The target is a phosphoesterase from Alkalibaculum (the sequence may be one domain of it), and the binder is a 70-residue minibinder.

Target sequence: MKILVFSDSHGNLFRAKKILEICKDVDLIFHLGDNVRDAIKIQEMVSCPVKYVKGNTDLCEGPLEIIEDICGKRFFLTHGHQYRIKLDLNNLYYAAQEKKADVVLFGHSHVPYQEIVNGILFLNPGSIGDKRWQPKETYGVIEITESGLLEARILDV

Starting binder: MSEAARRRREAMVERLREFIREGARSAPIMLSSKYVRVESFEEGDFTIYVYFDEDDNPVAALAQRRPRHQ

Predicted complex (target, then binder):
Amino acid sequence: MKILVFSDSHGNLFRAKKILEICKDVDLIFHLGDNVRDAIKIQEMVSCPVKYVKGNTDLCEGPLEIIEDICGKRFFLTHGHQYRIKLDLNNLYYAAQEKKADVVLFGHSHVPYQEIVNGILFLNPGSIGDKRWQPKETYGVIEITESGLLEARILDV
Amino acid sequence: MSEAARRRREAMVERLREFIREGARSAPIMLSSKYVRVESFEEGDFTIYVYFDEDDNPVAALAQRRPRHQ
Repeated sequence: MKILVFSDSHGNLFRAKKILEICKDVDLIFHLGDNVRDAIKIQEMVSCPVKYVKGNTDLCEGPLEIIEDICGKRFFLTHGHQYRIKLDLNNLYYAAQEKKADVVLFGHSHVPYQEIVNGILFLNPGSIGDKRWQPKETYGVIEITESGLLEARILDV
Repeated sequence: MSEAARRRREAMVERLREFIREGARSAPIMLSSKYVRVESFEEGDFTIYVYFDEDDNPVAALAQRRPRHQ
């Protein structure tokens, strides 16, 4: 099971297209918002499901959060703006525990981030379209093996 | 720590080194969320964490690139 994680594309899909051309055997793509329109365009380019949540600049219809059970792991997807993640992650940590998440995928800050807190993996893939002060745009890859082992990475484009 | 647990720890760390060689900024490996002890060591620009359950079995690991600036 191989999952690509994109966030904060902000209308710039050049780098996402590049990654989609070189990545093989992708089973699922998550887009964490800003902007949902970009996730819809990505769905047009791929045969696997693309699932998305709304970011703070998205005015369209769509979910603010998703809870998805994948290969025995509970994924909680949020853009994160409603949890004020630019201040700190405490509200997001409490929400993740309440939802009994195994993995939390969030965006908004444009800063790639991973941490294991109380057995929960928190992953922000950074921005695929607008790096801000980061050296490069980034994205996430999550793999769950046959044995249920979860491996993840944050990669430069 | 049993011999099997030691081998699993070594395999997890080598897998993290593979991800580092592929250019990852950070990489977790998780088998279980239930741990009681964490050890860490530095390797190049990375800190490597290994998480152990109450029976001293490694159940997760993480490679994290250290920030260059404060």

Every structure and every verdict on binding below is computed; nothing here has been measured in the laboratory.

The first mutant carries two edits to the starting design, R9Y in helix 1 and S33P in the loop after strand 1. Together they make a better predicted binder, and both are carried forward. Y9, like R9 before it, has no steady contact with the target. At position 33, serine already rests against the target's G119, and proline keeps that contact. The binder's M30 also gains a contact with G119. A rigid, less polar residue may suit the spot beside this glycine, but the edits come together, so neither can be given the credit.

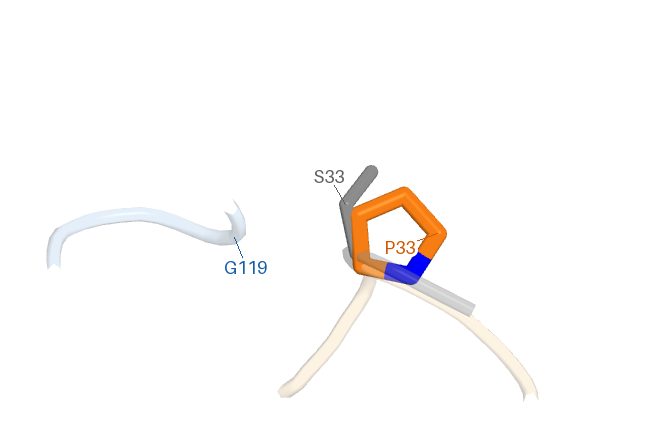
S33P in close-up, with the old side chain in gray, the new one in orange and the target's G119 in blue. Dashes in these pictures mark polar contacts in a single prediction; a bond that most other predictions lack is treated as absent in the text.

The next mutant makes one edit to the current lead, A60G in strand 4. It is predicted to be strongly harmful, and the lead stays as it was. A60 has no steady contact with the target, so there is no lost interaction to blame. The mutant's complex is not modelled with confidence either, which leaves its contacts unreadable. Glycine is more flexible than alanine, and a loosened strand 4 is one possible reason, though the contacts neither support nor exclude it.

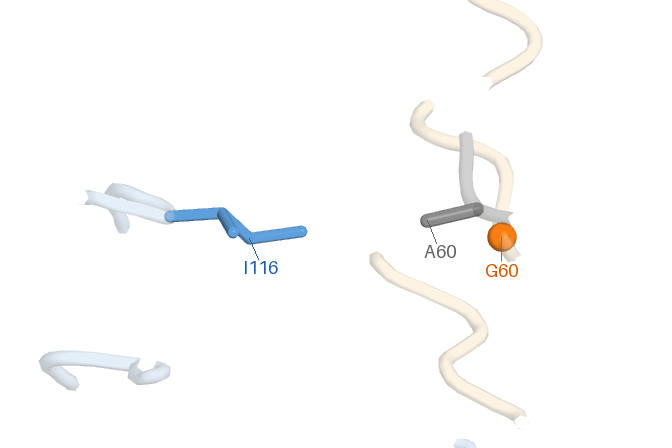
A60G in close-up, with the target's I116 drawn.

Two edits come next, E22N at the end of helix 1 and A24M in the short loop before strand 1. The pair is far inferior by the score, and the lead is kept. In the lead, E22 forms a salt bridge with the target's R153 and lies against its L155, while A24 only grazes R153, I154 and L155. Asparagine has no charge to offer R153, and methionine is much bulkier than alanine. Either change could hurt, but the model gives no dependable placement for this mutant, and the two effects cannot be separated.

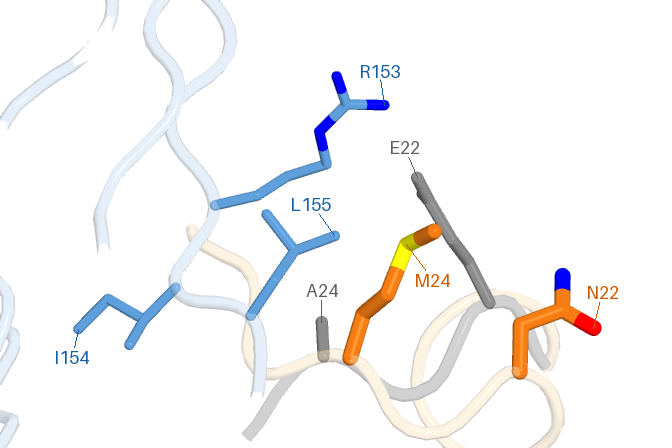
A24M and E22N in close-up, with the target's R153, I154 and L155 drawn.

Position 22 is then edited alone, with E22W. It is a poorer predicted binder than the current lead, which remains in place. The glutamate's salt bridge with the target's R153 cannot be made by tryptophan, which is uncharged. Tryptophan is also far larger, and its bulk may be hard to fit here. How it actually sits is unknown, because the predicted complex is too uncertain to read.

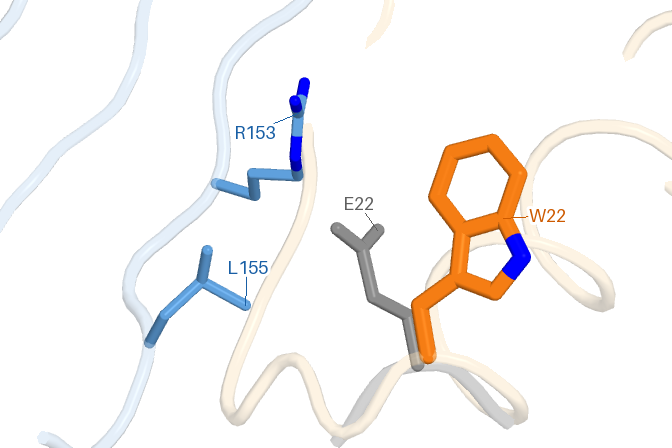
E22W in close-up, with the target's R153 and L155 drawn.

The following mutant joins A24F, in the loop before strand 1, to L62R, in strand 4. Predicted binding is greatly reduced, and neither edit is kept. Both original residues touch the target only lightly: A24 near R153, I154 and L155, and L62 near I116. Phenylalanine puts a large ring where a methyl group was, and arginine brings a charge close to an oily isoleucine. Either is a plausible source of trouble, but the pair is tested only together, and its pose is not reliable enough to show which matters.

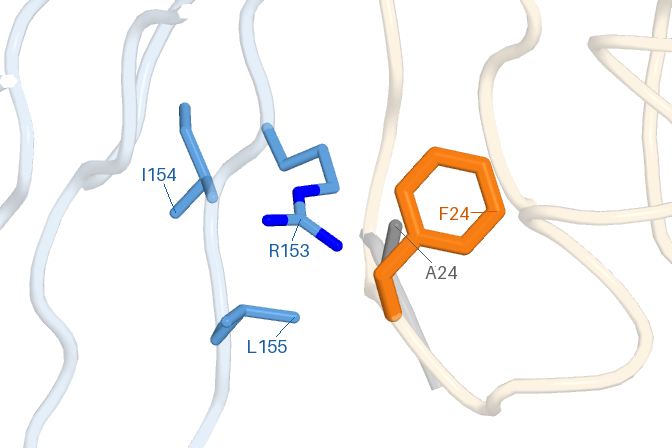
A24F in close-up, with the target's R153, I154 and L155 drawn.

S26E changes a single residue in strand 1. It is predicted to bind much worse, and the current lead stands. S26 is well used in the lead: its side chain and its backbone each hydrogen-bond to the target's Q114, and its backbone also bonds with the backbone of I154. Glutamate is longer and carries a negative charge, so it may not fit where a small hydroxyl group does. No trustworthy arrangement is modelled for E26, so it is unclear which of these bonds would survive.

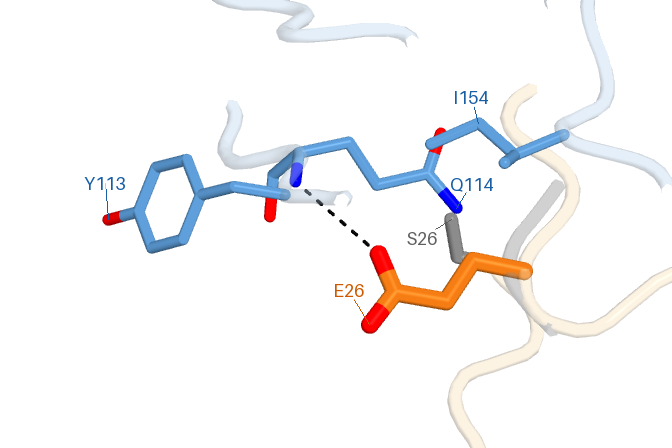
S26E in close-up, with the target's Y113, Q114 and I154 drawn.

In strand 4, L62I swaps one oily side chain for another of the same size but a different shape. The edit is predicted to be harmful, and leucine stays. This time the contacts can be read. L62 has only a light touch on the target's I116, whereas I62 settles against Q114. Elsewhere, the binder's R25 loses its contact with P135 and M30 loses its contact with G119. The new contact may not make up for those losses, which would suggest that a small change of shape here can disturb neighboring residues.

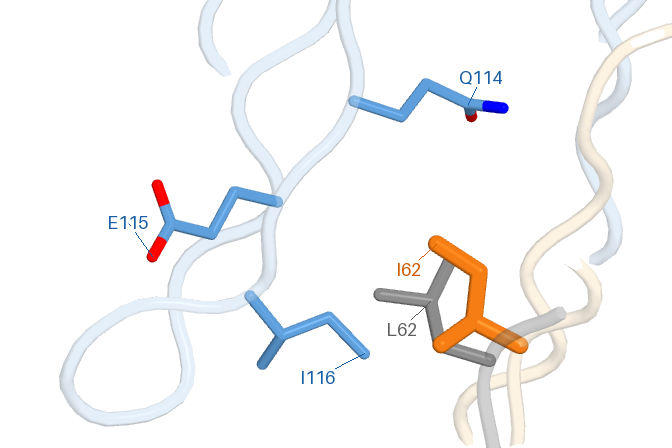
L62I in close-up, with the target's Q114, E115 and I116 drawn.

A24I and L31H are tried together, one in the loop before strand 1 and the other in the loop after it. The double mutant is a much poorer predicted binder, and the lead is unchanged. L31 normally lies against the target's L149, one oily side chain on another, and histidine is more polar. A24, which makes only slight contact with R153, I154 and L155, becomes a bulkier isoleucine. Both changes look unfavorable on these grounds, but the model has no firm pose for the pair and cannot divide the blame.

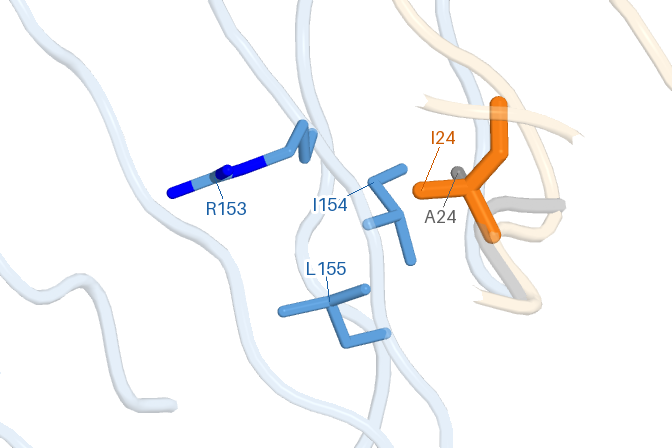
A24I in close-up, with the target's R153, I154 and L155 drawn.

The next pair is R15M in helix 1 and L31A in the loop after strand 1. It is far inferior by the score to the current lead, which is retained. R15 forms a salt bridge with the target's E151 and also lies against it. Methionine can still offer length, but not the positive charge that answers the glutamate. Alanine, meanwhile, leaves much less side chain to meet the target's L149. The computed complex is again uncertain, so the share of each edit stays open.

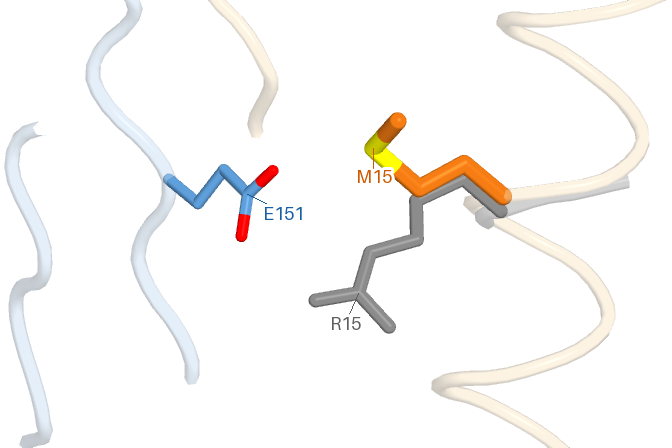
R15M in close-up, with the target's E151 drawn.

L31A returns in the next mutant, now alongside A27F in strand 1. Predicted binding drops sharply, and the lead holds. A27 is a small residue resting on the target's R153, and phenylalanine is much larger, perhaps too large for that place. L31A again trims the side chain that meets L149. L31A is common to this mutant and the previous one, which makes it a suspect, but each time it has a partner, and here too the model settles on no clear arrangement.

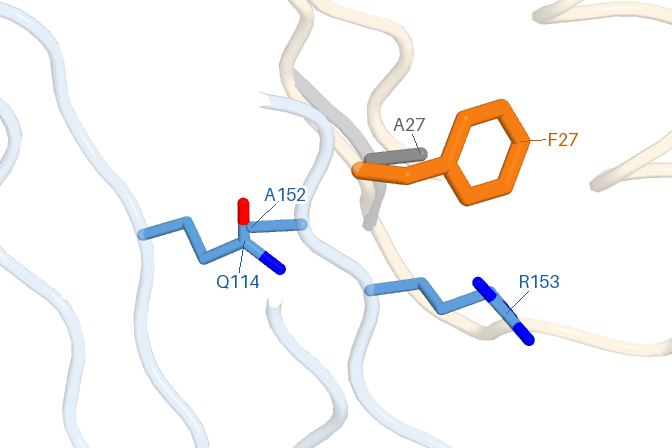
A27F in close-up, with the target's Q114, A152 and R153 drawn.

R15N in helix 1 is combined with P33L in the loop after strand 1. The result is predicted to be very harmful, and both original residues stay. Asparagine is shorter than arginine and uncharged, so the salt bridge with the target's E151 cannot form. Leucine replaces the proline that rests on G119 with a more flexible and differently shaped side chain. The loss of charge is the simpler inference, but with no confident structure and two edits at once it remains only that.

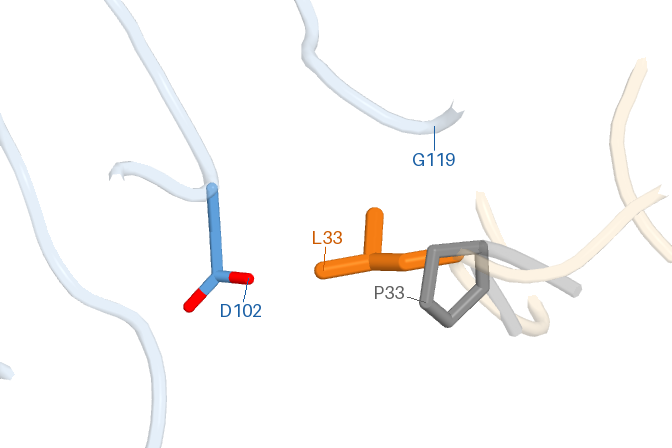
P33L in close-up, with the target's D102 and G119 drawn.

M30L is a single edit in strand 1. It is a poorer predicted binder than the current lead, and methionine is kept. The contacts offer a fairly direct reading. M30 reaches the target's I116 and G119, and its backbone bonds with the backbone of L150. L30 keeps the backbone bond but loses both side-chain contacts. Leucine is just as oily but shorter than methionine, so reach, rather than greasiness, may be what is missing.

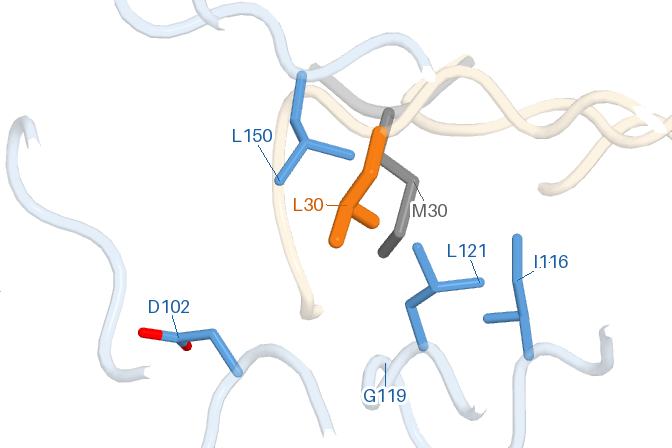
M30L in close-up, with the target's D102, I116, G119, L121 and L150 drawn.

P28V also falls in strand 1, two residues before M30. It is a far better predicted binder, and it becomes the current lead. The contact list does not explain the size of the gain. V28 still lies against the target's Q114 and L121 and keeps the backbone bond with A152, but its side chain no longer meets A152. The binder's R25 loses P135, S26 loses its backbone bond to Q114, and I29 loses E151. The benefit may instead lie in removing proline's rigid ring from the middle of a strand, something a list of contacts would not show.

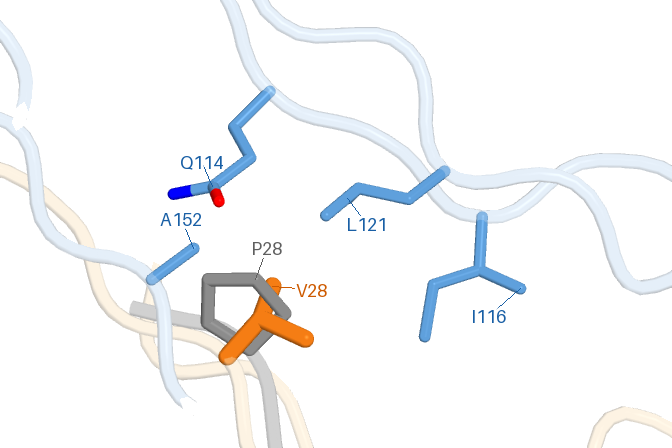
P28V in close-up, with the target's Q114, I116, L121 and A152 drawn.

On this new lead, R25Q in strand 1 is paired with Y35F in the loop that follows it. Predicted binding is essentially unchanged, so the lead is not replaced. R25 forms a salt bridge with the target's D156; Q25 makes a hydrogen bond to the same residue, keeps the contact with P112 and the backbone bond with I154, and adds side-chain contact with I154. Y35 uses its side chain to hydrogen-bond to the backbone of N118. F35 has no hydroxyl group for that, but it stays against I116 and gains G119. Polar and aromatic contacts largely persist, which may be why the pair is tolerated.

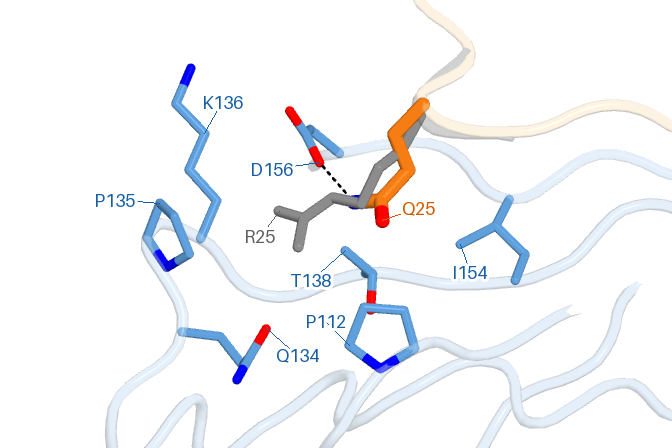
R25Q in close-up, with the target's P112, Q134, P135, K136, T138, I154 and D156 drawn.

E22R reverses the charge at the end of helix 1. It is predicted to be harmless, with no real difference from the current lead, which stays. E22's salt bridge with the target's R153 is gone, as expected when one positive charge faces another, and R22 finds no steady contact of its own. The binder's R25 regains P135. In this lead, then, the E22 salt bridge seems to add little to the prediction, perhaps because a long, flexible arginine can turn away from R153.

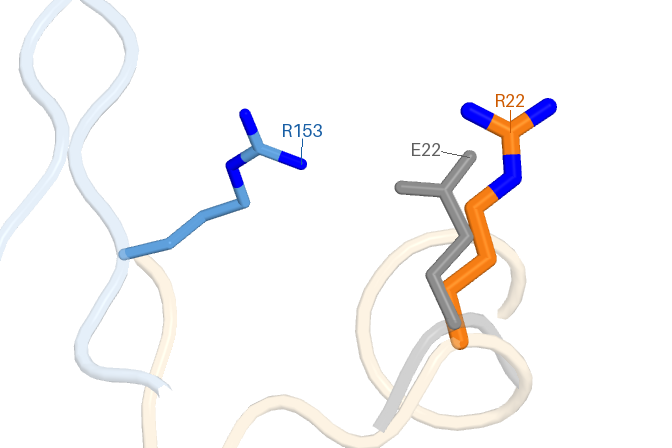
E22R in close-up, with the target's R153 drawn.

V28A revisits strand 1 with a smaller side chain. By the score it is neither superior nor inferior to the current lead, and valine remains. A28 loses the side-chain contacts with the target's Q114 and L121 but keeps the backbone bond with A152. Other binder residues pick up contacts: A24 with R153, M30 with L121 and L62 with Q114. These may offset the loss. That alanine does as well as valine also fits the idea that the absence of proline matters more here than the exact side chain.

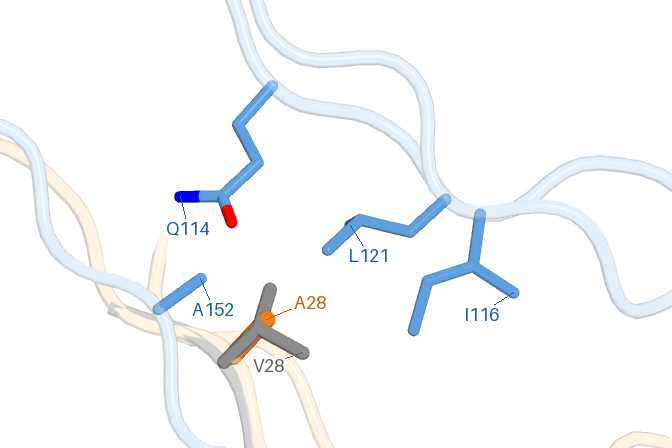
V28A in close-up, with the target's Q114, I116, L121 and A152 drawn.

F19A in helix 1 is tested with Q64N in strand 4. The double mutant is predicted to bind about as well as the current lead, which is kept. F19 covers the target's E151 and R153, and A19 retains only R153. N64, though shorter than Q64, still makes the side-chain hydrogen bond to the backbone of Q114. The binder's R25 gains P135 and S26 gains I154. Keeping the amide group at 64 may help, and the large ring at 19 seems less important than its contacts suggest, although the two edits are not separated.

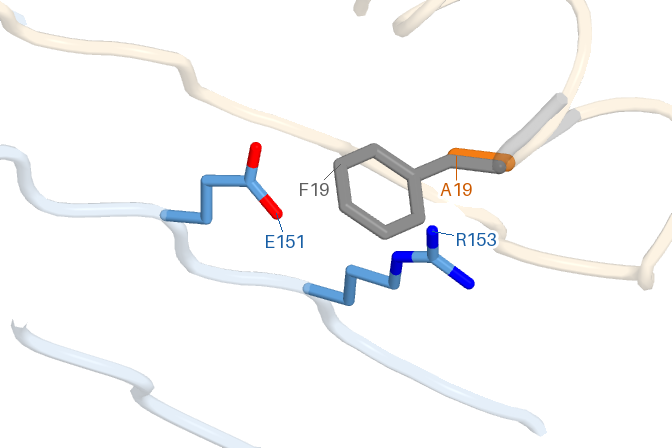
F19A in close-up, with the target's E151 and R153 drawn.

S26T places a slightly larger side chain in strand 1. Predicted binding is unchanged in any meaningful way, and serine stays in the lead. T26 keeps the hydrogen bond to the target's Q114 and the backbone bond with I154, and it also rests against both residues. The binder's E22 gains contact with R153 and L155, and R25 with P135. These extra contacts bring no clear gain in the prediction. Threonine has the same hydroxyl group as serine and is only a little bigger, which may be why it is accepted where glutamate is not.

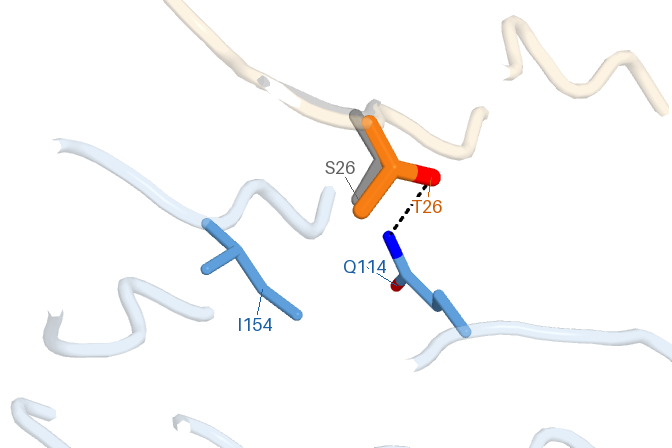
S26T in close-up, with the target's Q114 and I154 drawn.

The best design overall is therefore the starting binder with R9Y, S33P and P28V, and it is far superior to the start by the score.

Final binder: MSEAARRRYEAMVERLREFIREGARSAVIMLSPKYVRVESFEEGDFTIYVYFDEDDNPVAALAQRRPRHQ

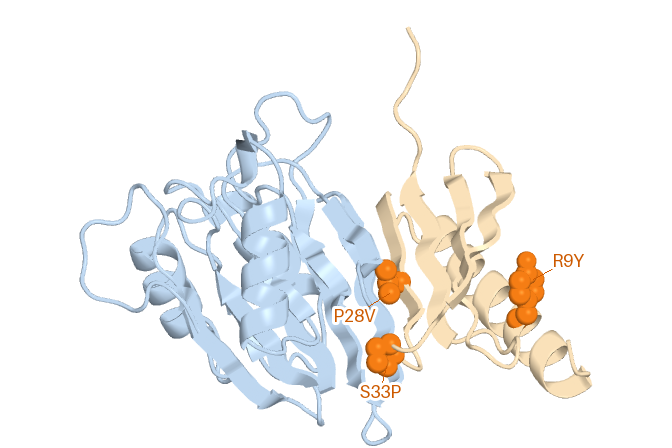
The whole final complex, with the target in pale blue, the binder in pale orange and the side chains that differ from the start as orange spheres.

What the predictions favor for this target is a binder strand laid along the target's strand from L149 to D156, with flanking residues reaching Q114, I116 and G119. Strand 1 carries most of this, through backbone bonds from S26, V28 and M30 to I154, A152 and L150 and from R25 to I154 as well.

Within that strand, position 28 favors a small or medium oily residue over proline: valine and alanine score alike. Position 26 wants a small side chain with a hydroxyl group, serine or threonine, and not glutamate. Position 30 favors methionine over leucine, probably for its reach toward I116. Position 25 suits a polar residue that can meet D156; arginine and glutamine both seem to serve, though glutamine is tried only with Y35F. That same pair hints that an aromatic ring at 35, against I116, matters more than its hydroxyl group.

Around the strand, the advice is less certain. A positive charge at 15, facing E151, and leucine at 31, against L149, look worth keeping, but every edit to either comes with a partner. The same caution covers small residues at 24 and 27, where each larger replacement is part of a poorly scoring pair. Proline at 33 is reasonable beside G119, though its own contribution is never isolated. Position 22 accepts glutamate or arginine but not tryptophan, so its salt bridge with R153 looks optional. The ring at 19 may be optional too, and an amide at 64 can hold the backbone of Q114.

Finally, strand 4 deserves care even where it hardly meets the target: A60G and L62I each lower the prediction on their own. The edits to avoid are those that put bulk or an unsuitable charge into the tight parts of strand 1, and those that disturb residues supporting it from behind.